Side-chain changes in an antibody Fv against an HMA domain-containing protein

Target, an HMA domain-containing protein from Neisseriaceae: MSQSKMTITGLSNKADADKVAENTASVVGVKFVNVNYEQGFAIITHGDDFDAEAFKAAVNNLGFTAA

Starting Fv, numbered sequentially along each chain: VH: QVQLQESGPGLVKPSETLSLTCSVSGASISDFAWIWIRQPAGKGLEWIGRFYIYGEAYYNPSLRSRVTMSVDTSKNQFSLKLTSVTAADTAVYYCARDAAYSLFGGSGYYWGQGTLVTVSS VL: DIQMTQSPATLSASVGDRVSITCRASQSVYSYLAWYQQKPGKAPKLLIYKASNLQSGVPSRFSGSGSGSEFTLTISSLQPDDFAIYYCQQDNNSPDTFGQGTKVEIK

Structure prediction before any mutation:
Amino acid sequence: MSQSKMTITGLSNKADADKVAENTASVVGVKFVNVNYEQGFAIITHGDDFDAEAFKAAVNNLGFTAA
Amino acid sequence: QVQLQESGPGLVKPSETLSLTCSVSGASISDFAWIWIRQPAGKGLEWIGRFYIYGEAYYNPSLRSRVTMSVDTSKNQFSLKLTSVTAADTAVYYCARDAAYSLFGGSGYYWGQGTLVTVSS
Amino acid sequence: DIQMTQSPATLSASVGDRVSITCRASQSVYSYLAWYQQKPGKAPKLLIYKASNLQSGVPSRFSGSGSGSEFTLTISSLQPDDFAIYYCQQDNNSPDTFGQGTKVEIK
């Protein structure tokens, strides 16, 4: 089990953070997602099969920007 | 069951630094967000800041220039420093756990017992 | 900052009464609203989280409703243990902010 940190811009509040967490939970390899909207990042706990590009795409589809 | 206990000096002189520690048991400090709140006698609640182990603290803009929060993961403790105190900083100080930050579901805080800090000559 | 305004400031009531406390936010906080009970010399105790969810161990006579910018805490049948100060709190936008409190006292 590993953790990755991903910068996410465009988050304004807790509702945005929860939207990201809810819509990225089913991405391949994701165990859970902690989103900090105050500083604009997610901490992703995941397995070796983590699909980081699918994660970014899910975030981008919500109207935020994942890097 | 998570428990929080504030500790520190009850009396602080004007212009000095107020320092408090919150001891956490029943949960790892890395699993949640942590908060300091204060309440002057007979008054409402004022949010001081939130800290999450993987990020930096976010402070209330009204206090940001005087506030620092920190963590000691080996002792499972987090701390508050407030500089240049005046009588207006006299209050009961609470530490709290933010229940929602680790996807546990829900919102709101679980509070420590509170500790009175008096700023007086 | 999101301003939270509670009404009434003081509510005088008798055991057995149904009482309601209103909390209004200066902008939408969606459902990120909590209610606390505070007794003299004690820390606030969480009653309701995410606007309408009853915290474990809290009596079912407490309920919360509302979303967006207007919320209500209701006590269906007031008990002696319920005379306290009640606070609402939003945690959608930092800094998190509290209402000024509603004192529920014996009539």

All structures and binding outcomes described here were computed predictions, not measurements.

1. Predicted affinity after VH R50E and VH G55D stood far below that of the running best, the starting Fv. VH Arg50 had formed a salt bridge with target Glu38, while VH Gly55 had grazed target Gln39 and Phe41. The variant could not be placed reliably, although repulsion between the two glutamates was a plausible cause.

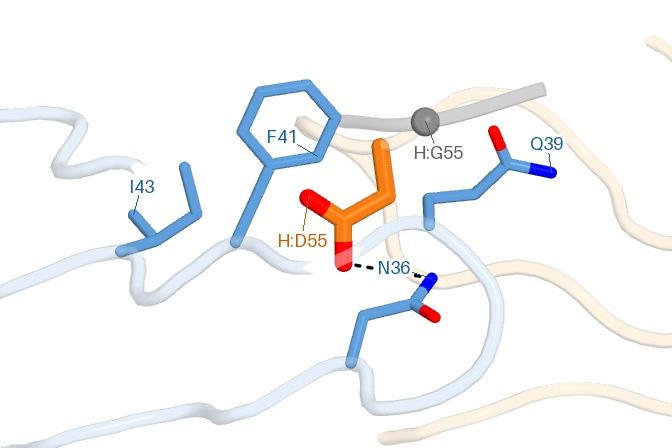
VH G55D near target Asn36, Gln39, Phe41 and Ile43, with the old residue gray, the new one orange and the target's residues blue. Throughout, dashed lines are the polar contacts of just the one model drawn; the text counts only contacts that most of the models share.

2. With VH D31G and VH G55D, binding was expected to decrease relative to the running best. VH position 31 made no lasting contact in either form. VH Asp55 lay against target Phe41, and VH Asp98 gained a salt bridge to target Lys14. Pressing a carboxylate against a nonpolar ring may have cost more than that bridge returned.

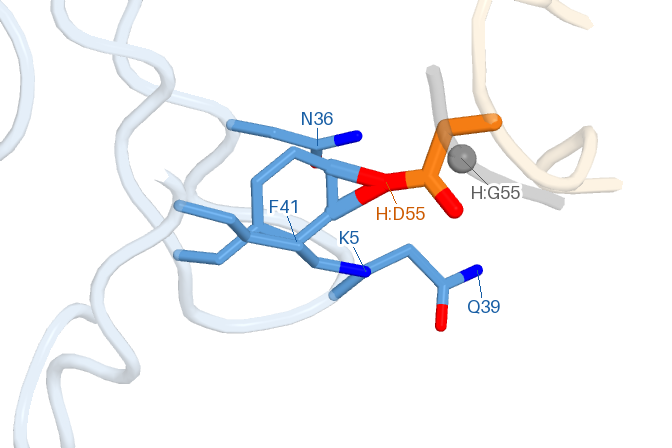
VH G55D with target Lys5, Asn36, Gln39 and Phe41.

3. VH G55D with VL D96E left modelled affinity greatly diminished versus the running best. VL Asp96 had made no stable contact, and no dependable complex emerged to explain the loss. Every variant carrying VH Asp55 had now lost ground, which cast suspicion on it without isolating it.

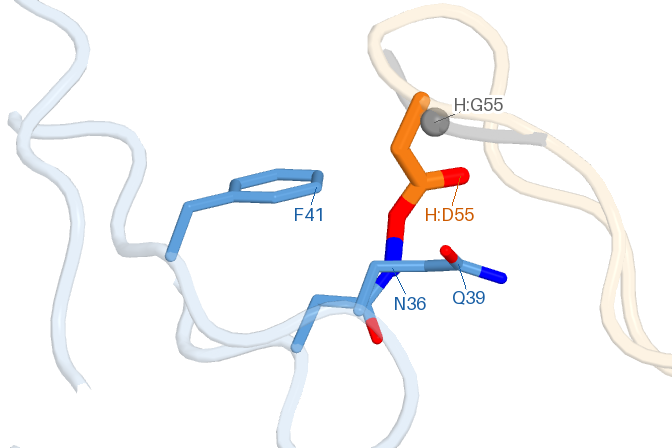
VH G55D beside target Asn36, Gln39 and Phe41.

4. With VH Y54F and VH L103G installed, the Fv was predicted to be a roughly equivalent binder, and the running best stayed. VH Phe54 kept the contact with target Ile43 but lost tyrosine's hydrogen bond to target Gln3. VH Leu103 had rested on target Ala21, Phe32 and Val33, whereas glycine only brushed the surface. Neither the hydroxyl nor the leucine seemed essential here.

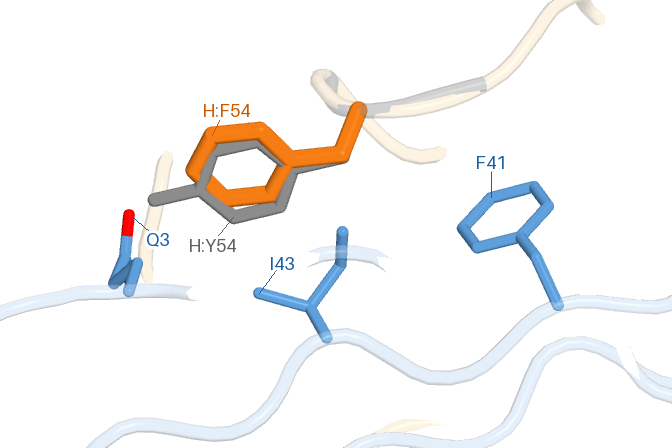
VH Y54F with target Gln3, Phe41 and Ile43.

5. The variant with VH A57N and VL N92L was computed to bind about as well as the running best and was not kept. VH position 57 still only skimmed target Gln39. VL Leu92 retained the main-chain hydrogen bond with target Lys14 but lost the bonds to target Ala15 and Tyr37. Its new nonpolar contact with that alanine may have compensated.

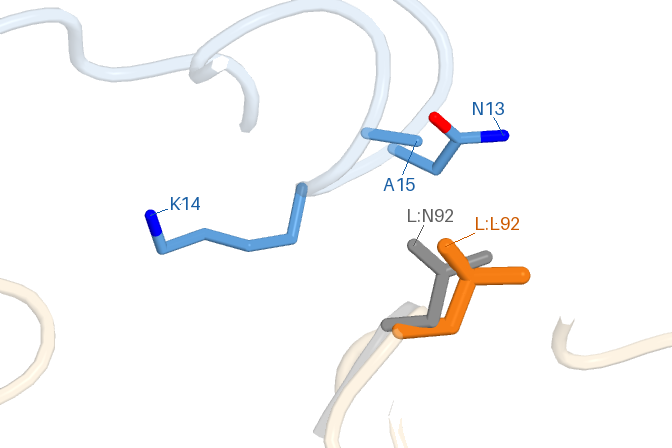
VL N92L with target Asn13, Lys14 and Ala15.

6. For VH A57V with VL S94R, the predicted verdict was a severely impaired binder. VH Ala57 had scarcely reached the target, but VL Ser94 had hydrogen-bonded to target Tyr37 and Glu38. Arginine may have been too bulky there, though no reliable pose was available to show it.

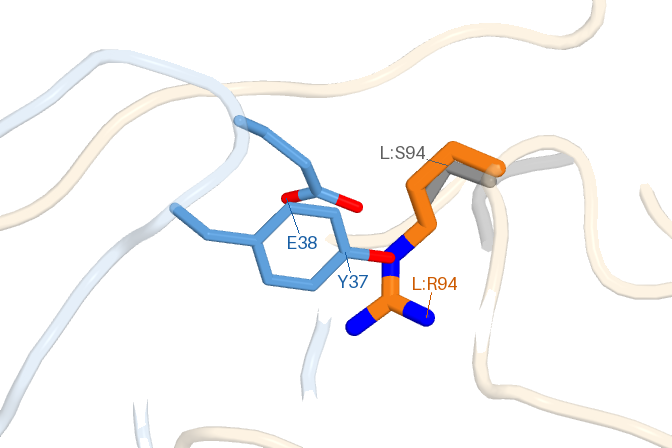
VL S94R laid onto the earlier design's pose, with target Tyr37 and Glu38.

7. Modelled affinity after VH Y54F and VL S94R stood below that of the running best. VH Phe54 exchanged contacts with target Gln3 and Ile43 for a backbone hydrogen bond to target Lys5. VL Arg94 gained a salt bridge to target Glu38 but lost serine's side-chain hydrogen bonds. Since variant 4 had tolerated VH Y54F, the arginine was the likelier liability.

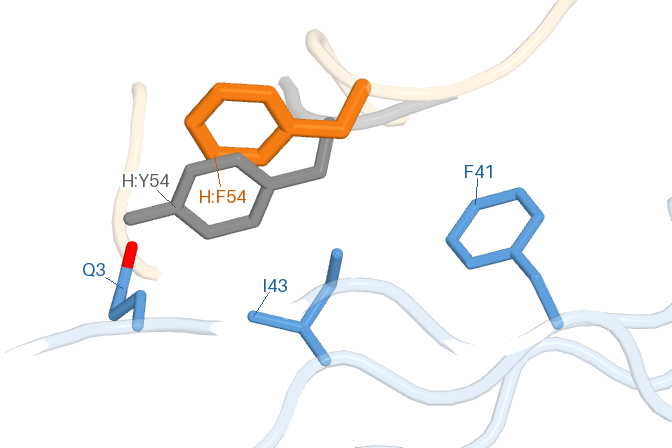
VH Y54F near target Gln3, Phe41 and Ile43.

8. Once VH D31G and VH G106Y were made, binding was expected to increase, and this variant became the running best. VH Gly31 made no lasting contact, while the backbone of VH Tyr106 formed a new hydrogen bond to target Lys14. VH Ser102 gained a hydrogen bond to target Asn34 and VH Phe104 met target Asp18, although VH Leu103 left target Phe32. Replacing a flexible glycine may have steadied CDR-H3, but neither change was tested alone.

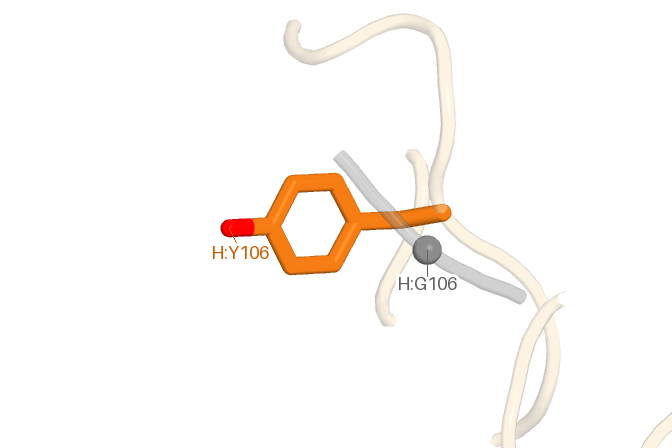
VH G106Y, with no target residue close enough to draw.

9. VH E56N with VH F104K left predicted affinity diminished versus the running best. VH Asn56 preserved the backbone hydrogen bond to target Gln39. VH Phe104 had covered Asp18, Ala21 and Glu22 on the target helix, whereas lysine found no steady partner. Despite its acidic residues, this patch seemed to prefer a broad ring to a positive charge.

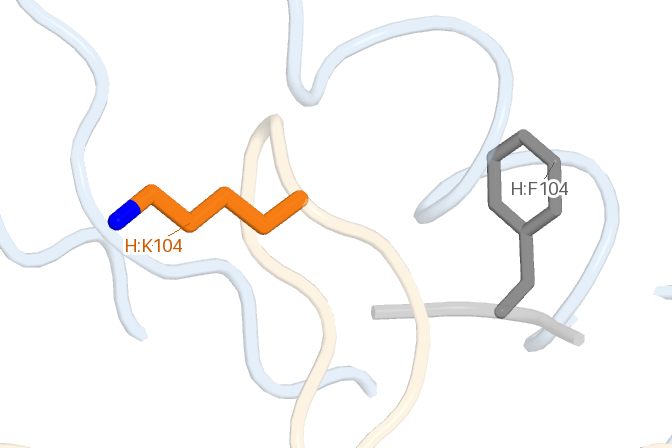
VH F104K, with the old binder laid onto the new pose and no target residue near enough to draw.

10. With VH F104G and VL N92Q installed, the Fv was modelled as a far inferior binder. VH Gly104 gave up the ring's contacts with the helix. VL Gln92 still engaged target Asn13, Lys14 and Ala15 but lost hydrogen bonds, including that to target Tyr37. The missing ring probably contributed, as in variant 9.

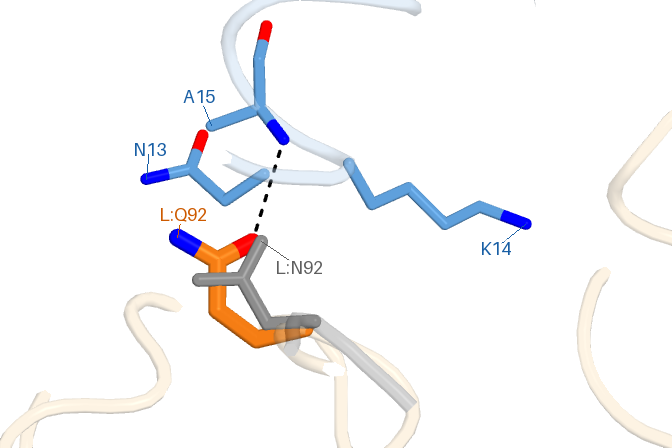
VL N92Q with target Asn13, Lys14 and Ala15.

11. The variant with VH I53G and VL S31N was predicted to bind tighter than the running best and replaced it. Neither position contacted the target steadily, before or after. VH Tyr54 switched its hydrogen bond from target Gln3 to Asn36, and VH Glu56 traded its bond to target Gln39 for contact with target Phe41. Glycine may have let CDR-H2 settle differently, though the VL change could also have mattered.

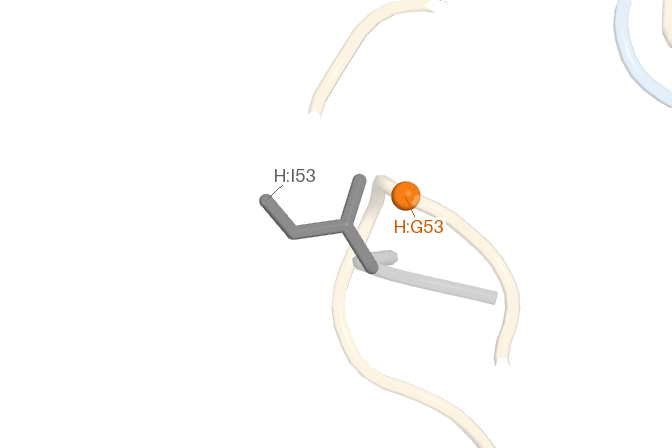
VH I53G, with the old binder laid onto the new pose and no target residue within drawing range.

12. For VH E56P with VL S94E, the computed verdict was a greatly impaired binder. The original residues had touched target Phe41 and target Tyr37 and Glu38, respectively, and the variant had no trustworthy pose. Proline could have distorted CDR-H2, while VL Glu94 could have repelled target Glu38.

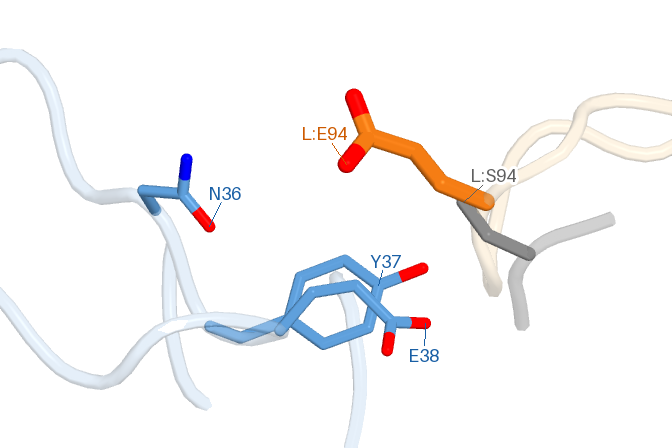
VL S94E with target Asn36, Tyr37 and Glu38.

13. Predicted affinity after VH Y101E and VL S94V stood far below that of the running best. VH Tyr101 had lain against target Asn34 and hydrogen-bonded to it, and glutamate did neither. VL Val94 still touched target Tyr37 and Glu38 but had no hydroxyl to offer them. New CDR-H3 bonds to target Lys14 and Asp18 apparently could not compensate.

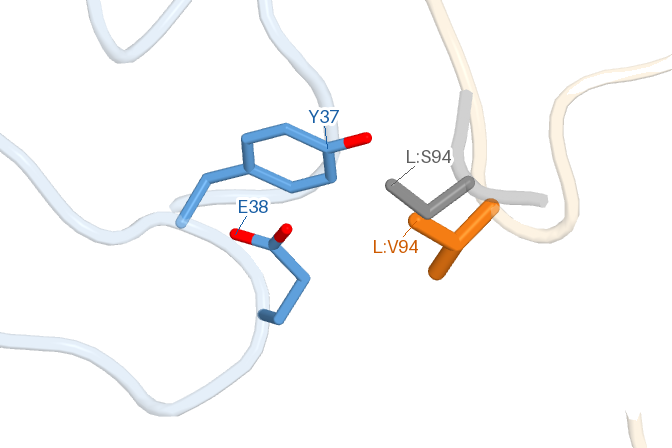
VL S94V with target Tyr37 and Glu38.

14. With VH F104G and VL N92D, binding was expected to decrease sharply relative to the running best. VL Asp92 kept asparagine's contacts and added a hydrogen bond to target Asn13, while VL Asp91 gained a salt bridge to target Lys14. VH Gly104, however, hardly reached target Asp18, suggesting that extra polar bonds could not replace the aromatic packing.

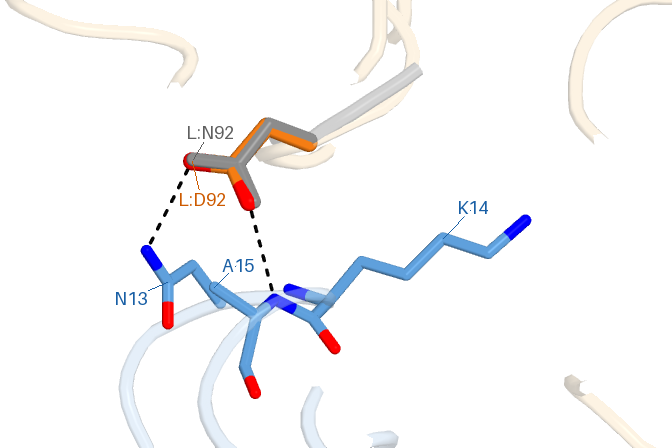
VL N92D with target Asn13, Lys14 and Ala15.

15. VL D91N with VL N92R left modelled affinity much diminished versus the running best. VL Asp91 had grazed target Lys14, and VL Asn92 had bonded to that lysine's backbone. The new complex was too uncertain to interpret, but removing a negative charge and adding a positive one beside a lysine was plausibly unfavorable.

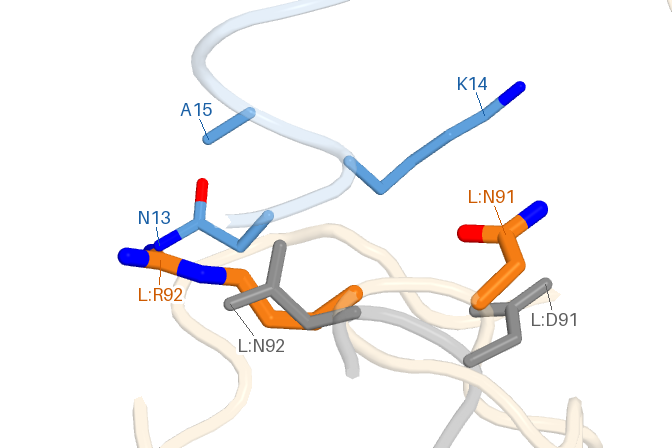
VL N92R and VL D91N with target Asn13, Lys14 and Ala15.

16. With VH Y54V and VH A100Y installed, the Fv was predicted to be a far inferior binder. VH Tyr100 reached target Lys14, Asp18 and Asn34, where alanine had only brushed the lysine. However, the pose shifted, VH Val54 lost hold of target Asn36 and Phe41, and VH Tyr52 left target Glu38. The gains in CDR-H3 seemed outweighed by the losses in CDR-H2.

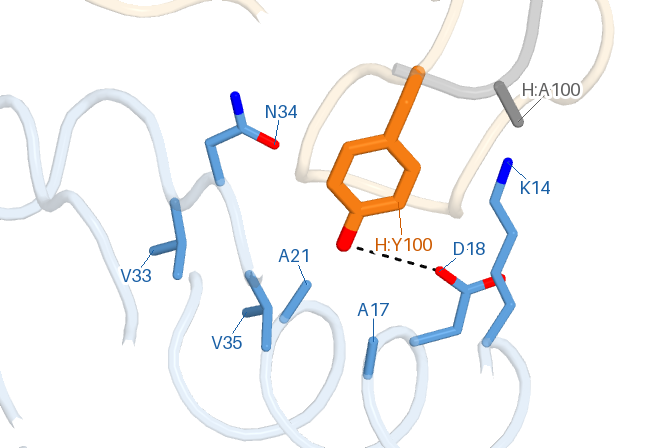
VH A100Y with target residues including Lys14, Asp18 and Asn34.

17. The variant with VH Y54F and VL N93R was computed to bind more weakly than the running best. VL Arg93 turned a glancing contact into a hydrogen bond to the backbone of target Ser12, while VL Asn92 lost its bond to target Tyr37. VH Phe54 kept target Ile43 but lost target Asn36 and Phe41. The hydroxyl may have mattered more with its new partner than in variant 4, though the arginine could equally have been responsible.

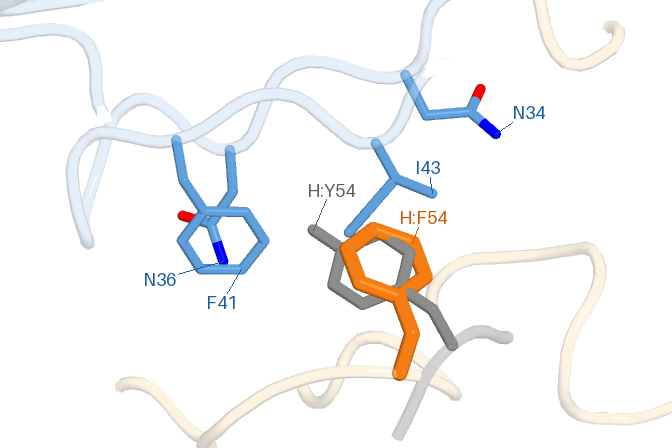
VH Y54F with target Asn34, Asn36, Phe41 and Ile43.

The overall best was variant 11, carrying VH D31G, VH I53G, VH G106Y and VL S31N. It was predicted to bind far better than the starting Fv, with moderate confidence in its modelled interface.

Final Fv: VH: QVQLQESGPGLVKPSETLSLTCSVSGASISGFAWIWIRQPAGKGLEWIGRFYGYGEAYYNPSLRSRVTMSVDTSKNQFSLKLTSVTAADTAVYYCARDAAYSLFGYSGYYWGQGTLVTVSS VL: DIQMTQSPATLSASVGDRVSITCRASQSVYNYLAWYQQKPGKAPKLLIYKASNLQSGVPSRFSGSGSGSEFTLTISSLQPDDFAIYYCQQDNNSPDTFGQGTKVEIK

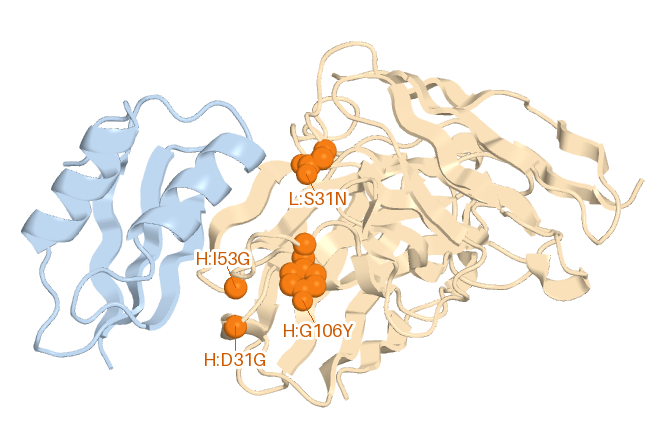
The final complex, with the target pale blue, the binder pale orange and the side chains that differ from the start as orange spheres.

The predictions favored a binder that surrounded target Glu38 with a positive charge at VH Arg50, rings at VH Tyr52 and Tyr58, and a small hydroxyl-bearing side chain at VL Ser94. The target's strands suited residues able both to pack and to hydrogen-bond: VH Tyr54 at target Asn36, Phe41 and Ile43, and VH Tyr101, assisted by VH Ser102, at target Asn34. Its helix was covered by aromatic rings from VH Phe104, VL Tyr30 and VL Tyr32, although the VL pair was never varied. VL Asn92 held the backbone around target Lys14, where leucine also appeared tolerable.

Because changes came in pairs, individual preferences remained inferences. The predictions disfavored variants with acidic residues at VH positions 50, 55 or 101, larger residues at VL position 94, arginine at VL positions 92 or 93, or no ring at VH positions 54 or 104. Both improvements came from changing residues that had made no steady target contact, while the side chains that carried the interface were preserved.